Client: What is the target?

Consultant: It is an archaeal protein annotated as photosystem I assembly protein Ycf3, possibly just one domain of it.

Client: The target sequence is: MNNKEKVLLHKGMDKVKRMEFLDALEIFERVLTMNPQIPDAWNNKGVALFRLGRPEEALECYARAQEIEPENLDALRNRAFVLRSLGRMEEALETYDTVLQKGGDAIDLESTAFVLTALGRLEEAINCLLLARDKAPLDRFETEIEQLKGMIEQKRSEADSVPGESSADEENSEGKE

The starting antibody Fv is: VH: QVQLVQSGAEVKKPGSSVKVSCKASGGSISSNNVSWVRQAPGQGLEWMGWIYPDNGKINYAQKFQGRVIITADESSNTAYMELNSLKSEDTAVYYCAKIDYTASFKSKKSKIKYDVIWGQGTMVTVSS VL: DIVLTQTPLSLPVSLGDQASISCRSSQSLEDKDGRISLHWYLQKPGQSPKLLIYKASNRASGVPDRFSGSGSGTDFTLKISRVEAEDLGVYFCSQDYGGKSVTFGAGTKLELK

Co-folded model of the target and the binder:
């Protein structure tokens, strides 16, 4: 990346910081016309597009950033967040699985638990948060675990009032190996 | 899988200090806590302390409180253990260790692969 | 501090024997979420310790199924169904209950008769 490209990239990033997303988008398009192999330009273009209400175009930008720099997790995290905002939870889960296999952190596990919760996979979400707590013992993980336990207990109370169903089917949420 | 490579063996005089390094590769030093464990010749394992580099929380074993300093430098992907006021009883192999796991939640049943990765050990000899 | 007491300290065996090693904790290692903070390691001569069993009963990656862990509360057992030559060495239990400190048992040396 030459000095002209660096200066322009930083100007675009300053526009993002000031929440001037249309101006930022124009700058990043200029940078990428000069050099389409700049992962930060693709990633920040995606951020601007998302804030401008153009999430599908943002996803394409994050895909290009990830192609250029596969070990950079930020583009994958941004993709997963946009997918969550669109309600595309199974795709978000696949994206977080990629992050976790490349060395994700406790926040990535917390985000995964959010997606699992939205998919109704509550026992797996608890196990995911227990792993997050192991990585970084943040107080909010305890609150989130207790909330999920309450949700499971409510479902069990509702299931116990339905004839012919039993709690024996509830054993499948965590890998013990 | 993460790998941990420690600094080389050291010979020290009583009253001096030693600083052992533990460099991670194939993963981030910050992805979980880093523990320091020592083993005197012919003896068992003795935990010295750990650091959670993500939030900076540190715990020291009571025996070493005041003599041990554990740090991590994310920019060099390296953890350090410094032991001060060395005595002959501090002669040991010093290990760093780190939890390493992958988890997959894509399938109907979660899969977790869990391990603890140890450095190769650093022999520290304290003699007059 | 939580004390772990291992028995026996030395366990002579013949290859193919079943082996059983006990670890007793001075307090319960089970937390409010039902997770047990008890782990087993093998250390071979001249090597770093290697994790065998985590959270009382789960085999670590790559550990053969002849190793199994069991127990709850304060009493824990490691079993080897058929001892092989590669299993010889010193076995340690460890605990990290409450996320504040770690302690180790004194070790059990598994050795040939």
């Amino acid at each position: 990346m030459n000095n002209k490209e660096k200066v322009l990239l930083h100007k675009g990033m300053d526009k993002v910081k000031r929440m001037e997303f249309l101006d930022a988008l124009e700058i990043f398009e200029r940078v990428l016309t000069m050099n389409p192999q700049i992962p930060d330009a693709w990633n920040n273009k995606g951020v601007a597009l998302f804030r401008l209400g153009r999430p599908e175009e943002a996803l394409e930008c994050y895909a290009r950033a990830q192609e250029i720099e596969p070990e950079n997790l930020d583009a994958l995290r941004n993709r997963a967040f946009v997918l969550r905002s669109l309600g595309r939870m199974e795709e978000a889960l696949e994206t977080y699985d990629t992050v976790l296999q490349k060395g994700g952190d406790a926040i990535d596990l917390e985000s995964t638990a959010f997606v699992l919760t939205a998919l109704g996979r509550l026992e797996e979400a608890i196990n995911c948060l227990l792993l997050a707590r192991d990585k970084a013992p943040l107080d909010r993980f305890e609150t989130e675990i207790e909330q999920l336990k309450g949700m499971i207990e409510q479902k069990r109370s509702e299931a116990d009032s339905v004839p012919g169903e039993s709690s024996a089917d509830e054993e499948n949420s965590e890998g013990k190996e | 899988q993460v790998q941990l490579v420690q600094s080389g063996a050291e010979v020290k005089k009583p009253g001096s200090s030693v600083k052992v390094s533990c460099k991670a590769s194939g993963g981030s030093i910050s992805s979980n806590n880093v523990s320091w464990v020592r083993q005197a010749p012919g003896q068992g394992l003795e935990w010295m302390g750990w650091i959670y580099p993500d939030n900076g929380k540190i715990n020291y074993a009571q025996k070493f409180q005041g003599r041990v300093i554990i740090t991590a430098d994310e920019s060099s992907n390296t953890a350090y253990m410094e032991l001060n006021s060395l005595k002959s009883e501090d002669t040991a192999v010093y290990y760093c260790a780190k939890i390493d796991y992958t988890a997959s939640f894509k399938s109907k049943k979660s899969k977790i692969k869990y391990d603890v990765i140890w450095g190769q050990g650093t022999m520290v000899t304290v003699s007059s | 501090d939580i004390v772990l007491t291992q028995t026996p300290l030395s366990l002579p065996v013949s290859l193919g024997d079943q082996a059983s090693i006990s670890c007793r904790s001075s307090q319960s290692l089970e937390d409010k979420d039902g997770r047990i903070s008890l782990h087993w390691y093998l250390q071979k001569p001249g090597q770093s310790p290697k994790l065998l069993i985590y959270k009382a009963s789960n085999r670590a990656s790559g550990v053969p199924d002849r190793f199994s862990g069991s127990g709850s509360g304060t009493d824990f057992t490691l079993k080897i169904s058929r001892v092989e030559a590669e299993d010889l060495g010193v076995y340690f239990c460890s605990q990290d209950y409450g996320g504040k400190s770690v302690t180790f048992g004194a070790g059990t040396k598994l050795e040939l008769k």

Where does it sit?

Consultant: On a largely helical surface, where target Leu109, Leu116 and Leu131 offer nonpolar contact near charged Arg133, Asp134 and Lys135. HC and LC mark the binder's heavy and light chains, each numbered sequentially. All structures and binding outcomes here are computational predictions, computed by scoring modelled interfaces rather than measured.

Client: What does the first trial, HC Tyr52Asn/Tyr101Pro/Ser107Asn, do?

Consultant: It scores far below the start. HC Tyr52 originally rests against target Lys135 and Pro137, and HC Ser107 makes a backbone hydrogen bond to target Arg121. HC Tyr101, in CDR-H3, covers target Leu109, Leu131 and Lys135 and hydrogen-bonds to the Leu131 backbone. The variant cannot be placed reliably. Losing two aromatic rings may matter, but no change is tested alone.

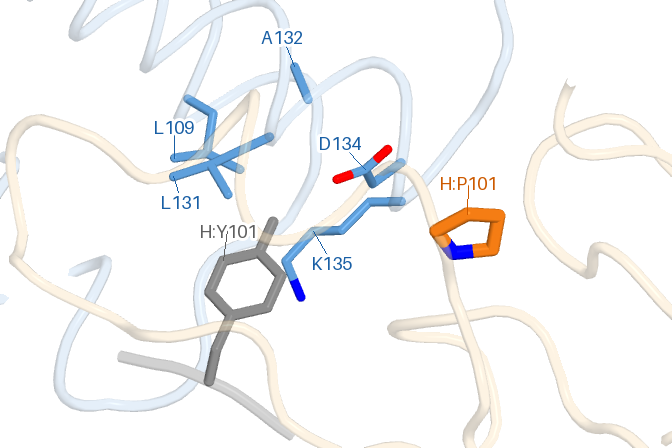
HC Tyr101Pro, overlaid on the earlier pose near target Leu109, Leu131 and Lys135, with the old side chain gray, the new one orange and target residues blue. Throughout, dashed lines are the polar contacts of just the one model drawn; a bond that most other predictions lack is treated as absent in the text.

Client: And HC Ser31Met/Phe105Tyr?

Consultant: That is a poorer predicted binder than the start. HC Ser31 has a backbone hydrogen bond to target Lys135, while HC Phe105 nestles among target Leu100, Thr112, Leu116 and Cys128. A hydroxyl may suit that mostly nonpolar pocket badly, though no dependable pose emerges to show it.

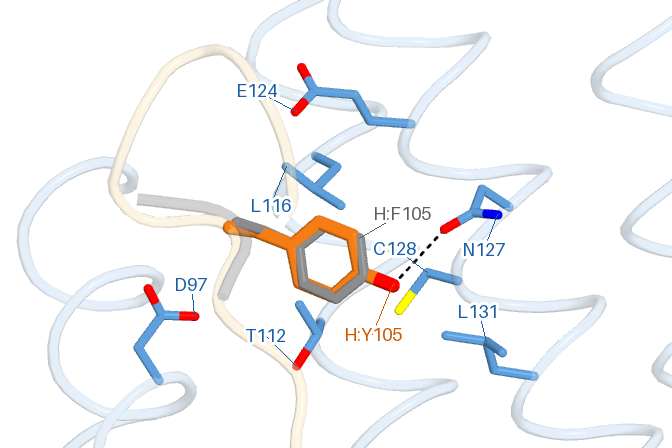
HC Phe105Tyr near target Thr112, Leu116 and Cys128.

Client: How about HC Asn55Ala/Ser110Leu with LC Gly99Arg?

Consultant: It is superior by the score and becomes the current lead. HC Ala55 settles against target Ala136 and Pro137, which the asparagine only grazes. HC Leu110 keeps a hydrogen bond to target Glu124, through backbone, and adds packing there and on Cys128. LC Arg99 reaches target Asp134 for a salt bridge where glycine has no lasting contact, although it also lies against positive Arg133. Any of these could contribute.

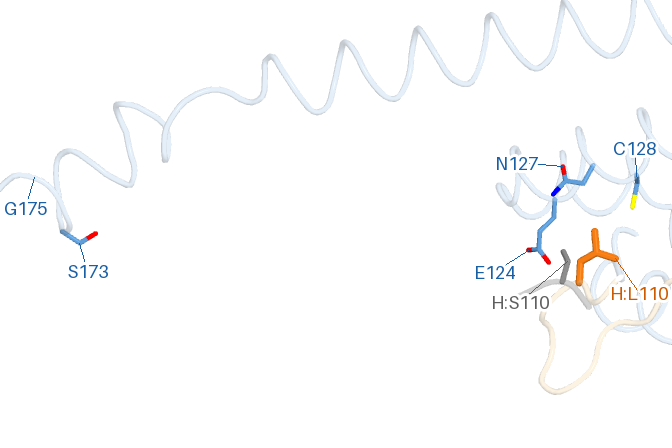
HC Ser110Leu near target Glu124, Asn127 and Cys128.

Client: What happens with HC Ala55Asn/Phe105Leu?

Consultant: It scores below the current lead. Restoring HC Asn55 gives up the packing on target Ala136 and Pro137. HC Leu105 still touches target Leu93 and Asp97 but loses the ring's contacts with Thr112 and Leu116. Both sites seem less well filled.

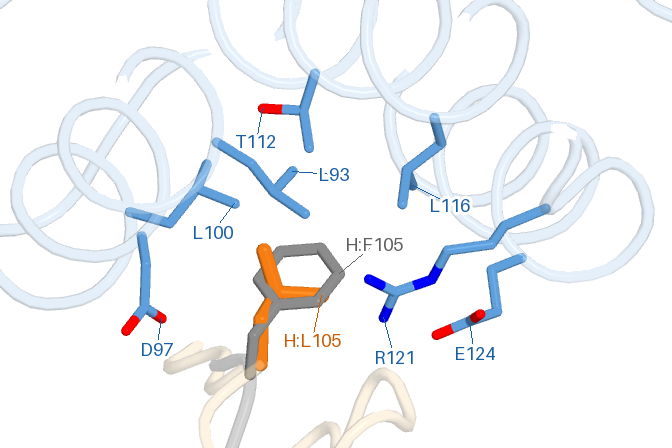
HC Phe105Leu near target Leu93, Asp97, Thr112 and Leu116.

Client: And HC Asp54Glu/Phe105Trp?

Consultant: By the score, it is inferior to the current lead. HC Glu54 extends to target Asp105, bringing negative charges together, whereas the aspartate merely brushes Ala136. HC Trp105 gains target Cys128 but loses Thr112, and HC Leu110's bond to target Glu124 disappears. Repulsion or a poorly fitting ring could be responsible.

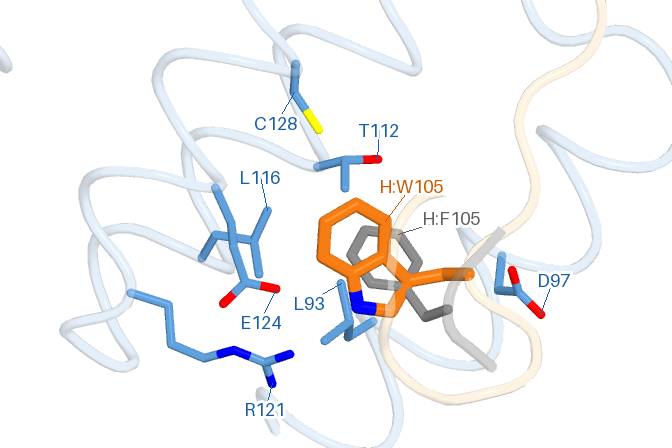
HC Phe105Trp near target Leu93, Leu116 and Cys128.

Client: What about HC Asp54Ser/Phe105Tyr?

Consultant: This is a much poorer predicted binder. HC Ser54, like the aspartate, hardly meets the target. HC Tyr105 keeps most of phenylalanine's neighbours but leans on target Glu124, and HC Leu110 again loses its bond there. The hydroxyl may be intruding, yet such modest shifts do not explain so large a drop.

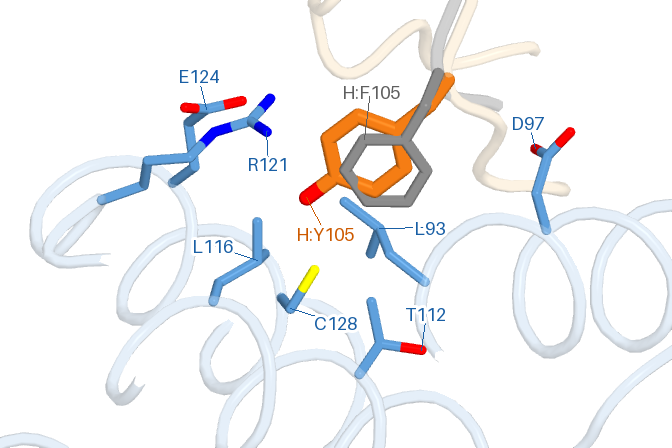
HC Phe105Tyr near target Thr112, Leu116 and Glu124.

Client: How does HC Tyr52Phe/Ile112Val fare?

Consultant: It scores about level with the current lead, which stays. HC Phe52 keeps target Pro137 but lets go of Lys135, and HC Val112 lies on target Leu131 as isoleucine does. These conservative changes seem tolerable together, despite some lost contacts elsewhere.

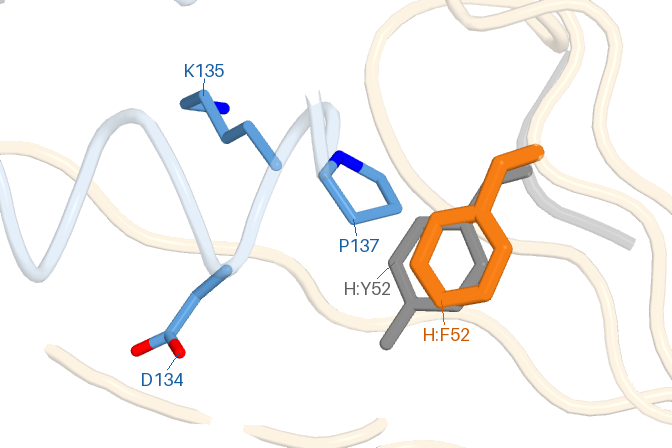
HC Tyr52Phe near target Lys135 and Pro137.

Client: And HC Phe105Asp/Lys108Asp?

Consultant: It is far inferior by the score. In the current lead, HC Phe105 fills its pocket and HC Lys108 bonds through its backbone to target Arg121. The variant has no trustworthy pose. Plausibly, carboxylates are unwelcome near a nonpolar pocket flanked by target Asp97 and Glu124.

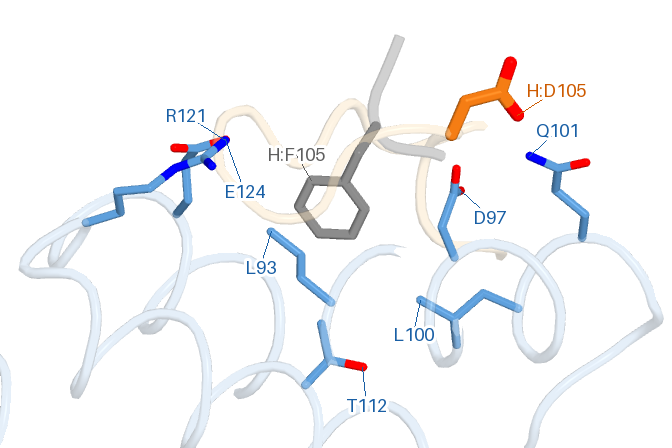
HC Phe105Asp, overlaid on the earlier pose near target Leu93, Asp97 and Glu124.

Client: What comes of HC Ala103Arg with LC Asp33Trp?

Consultant: The pair scores far below the current lead. HC Ala103 skims target Leu100 and Gln101, while LC Asp33, in CDR-L1, forms salt bridges with target Arg133 and Lys149. Tryptophan cannot make those bridges, and arginine may crowd the interface, but the variant's placement is too uncertain to tell.

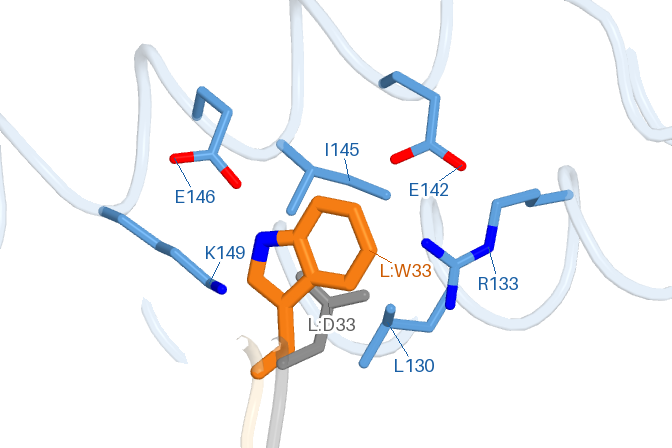
LC Asp33Trp, overlaid on the earlier pose near target Leu130, Arg133 and Lys149.

Client: And HC Ser31Asp/Ser104His?

Consultant: Predicted binding is essentially unchanged, so the current lead stays. HC Asp31 turns a faint contact with target Lys135 into a salt bridge, while HC His104 loses serine's packing on target Gln101. The gain and loss may cancel.

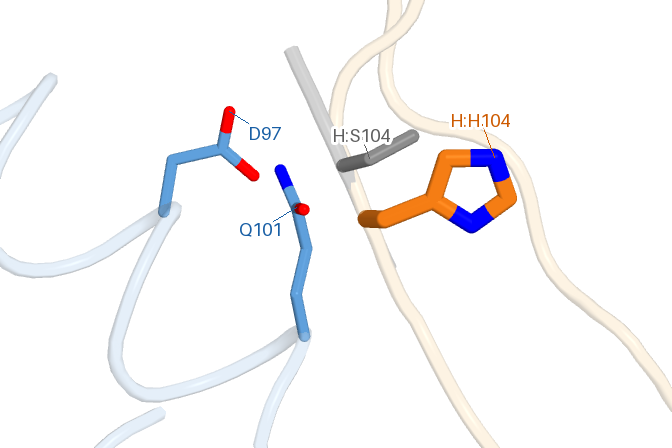
HC Ser104His near target Asp97 and Gln101.

Client: What does LC Asp31Thr do alone?

Consultant: It makes a much poorer predicted binder, with no reliable placement. LC Asp31 forms a salt bridge with target Arg133, which neutral threonine cannot. The aspartate evidently matters in this design, perhaps through that bridge or by shaping CDR-L1.

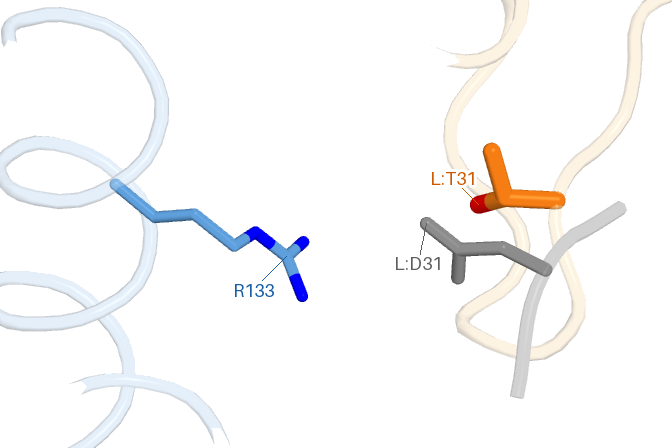
LC Asp31Thr near target Arg133.

Client: And HC Ile99Pro?

Consultant: It scores above the current lead and replaces it. Neither residue makes lasting contact with the target. Elsewhere, HC Asn32 gains a backbone-to-backbone hydrogen bond with target Lys135, while LC Arg99 loses its bridge to target Asp134. Proline may help indirectly by restraining the base of CDR-H3, but the contacts leave this unexplained.

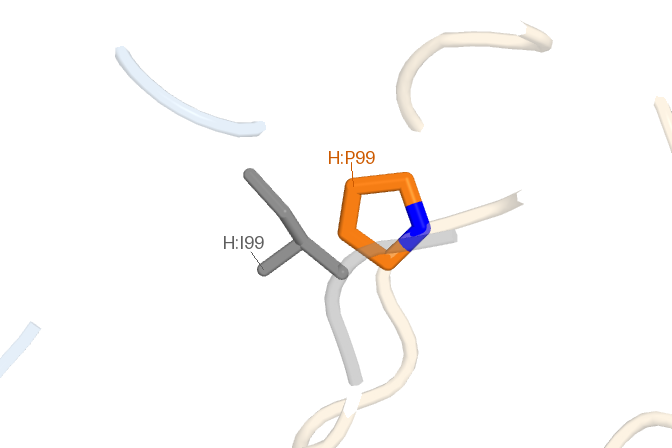
HC Ile99Pro, with no target residue close enough to draw.

Client: How about HC Ser104Gln with LC Lys32Gln?

Consultant: That is inferior by the score. HC Gln104 touches target Gln101 just as serine does. LC Gln32 gives up lysine's salt bridges with target Glu142 and Glu146, which probably outweighs any relief from repulsion by target Arg133 and Lys149.

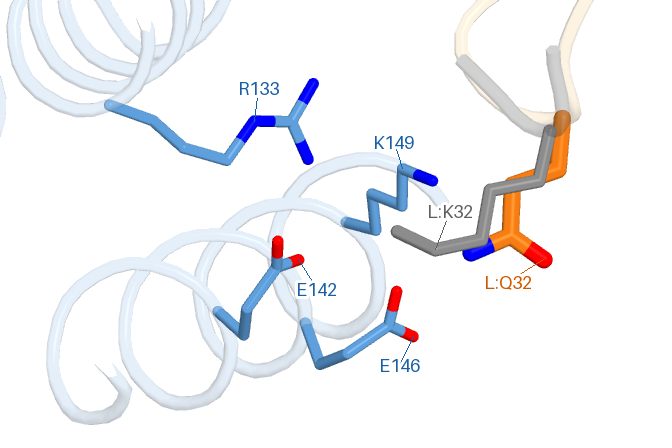
LC Lys32Gln near target Arg133, Glu142, Glu146 and Lys149.

Client: And HC Ser31Asn/Ile112Val?

Consultant: It is a better predicted binder and becomes the current lead. Where serine scarcely reaches target Lys135, HC Asn31 hydrogen-bonds to it and to the backbone of target Gly103 and Gly104. HC Val112 keeps the contact with target Leu131, and HC Ala103 gains a backbone bond to target Gln101. Asparagine's network is the likelier cause, though it is not isolated.

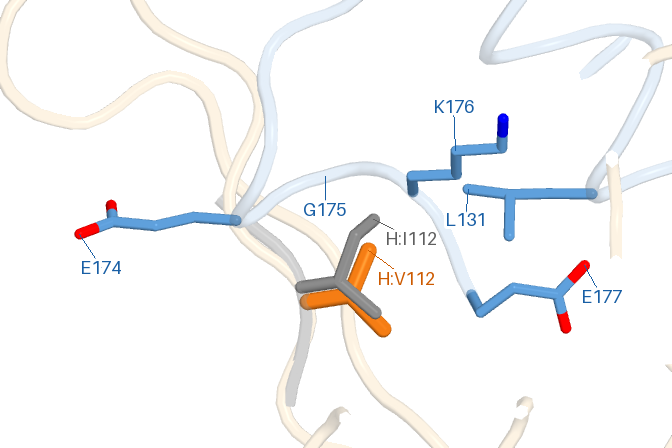
HC Ile112Val near target Leu131.

Client: Which design is best overall?

Consultant: That one, carrying HC Ser31Asn/Asn55Ala/Ile99Pro/Ser110Leu/Ile112Val and LC Gly99Arg. It scores far above the start, with moderate confidence in its modelled interface. Its sequence is: VH: QVQLVQSGAEVKKPGSSVKVSCKASGGSISNNNVSWVRQAPGQGLEWMGWIYPDAGKINYAQKFQGRVIITADESSNTAYMELNSLKSEDTAVYYCAKPDYTASFKSKKLKVKYDVIWGQGTMVTVSS VL: DIVLTQTPLSLPVSLGDQASISCRSSQSLEDKDGRISLHWYLQKPGQSPKLLIYKASNRASGVPDRFSGSGSGTDFTLKISRVEAEDLGVYFCSQDYGRKSVTFGAGTKLELK

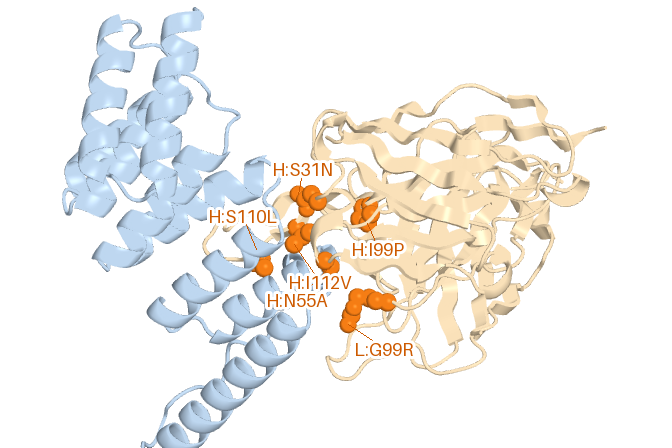
The whole final complex, with the target pale blue, the binder pale orange and side chains that differ from the start as orange spheres.

Client: So what does this target want from a binder?

Consultant: The predictions favor nonpolar packing from CDR-H3, with HC Phe105 against target Leu93, Thr112 and Leu116, and HC Tyr101 and Val112 over target Leu131. Leucine at HC 110 and proline at HC 99 support that arrangement, by inference. Around target Lys135 to Pro137, they favor an aromatic at HC 52, a small nonpolar residue at HC 55 and a neutral hydrogen-bonding amide at HC 31.

On the charged patch, they favor LC Asp33 facing target Arg133 and Lys149, LC Lys32 and Arg99 facing target Glu142, and LC Arg35 facing target Asp134. LC Asp31 is worth keeping too, although its salt bridge is absent from the final model.

They argue against removing those CDR-L1 charges, extending an acid toward target Asp105, or replacing HC Phe105. Every variant with tyrosine, leucine, tryptophan or aspartate at HC 105 scores lower, though each also carries a second change.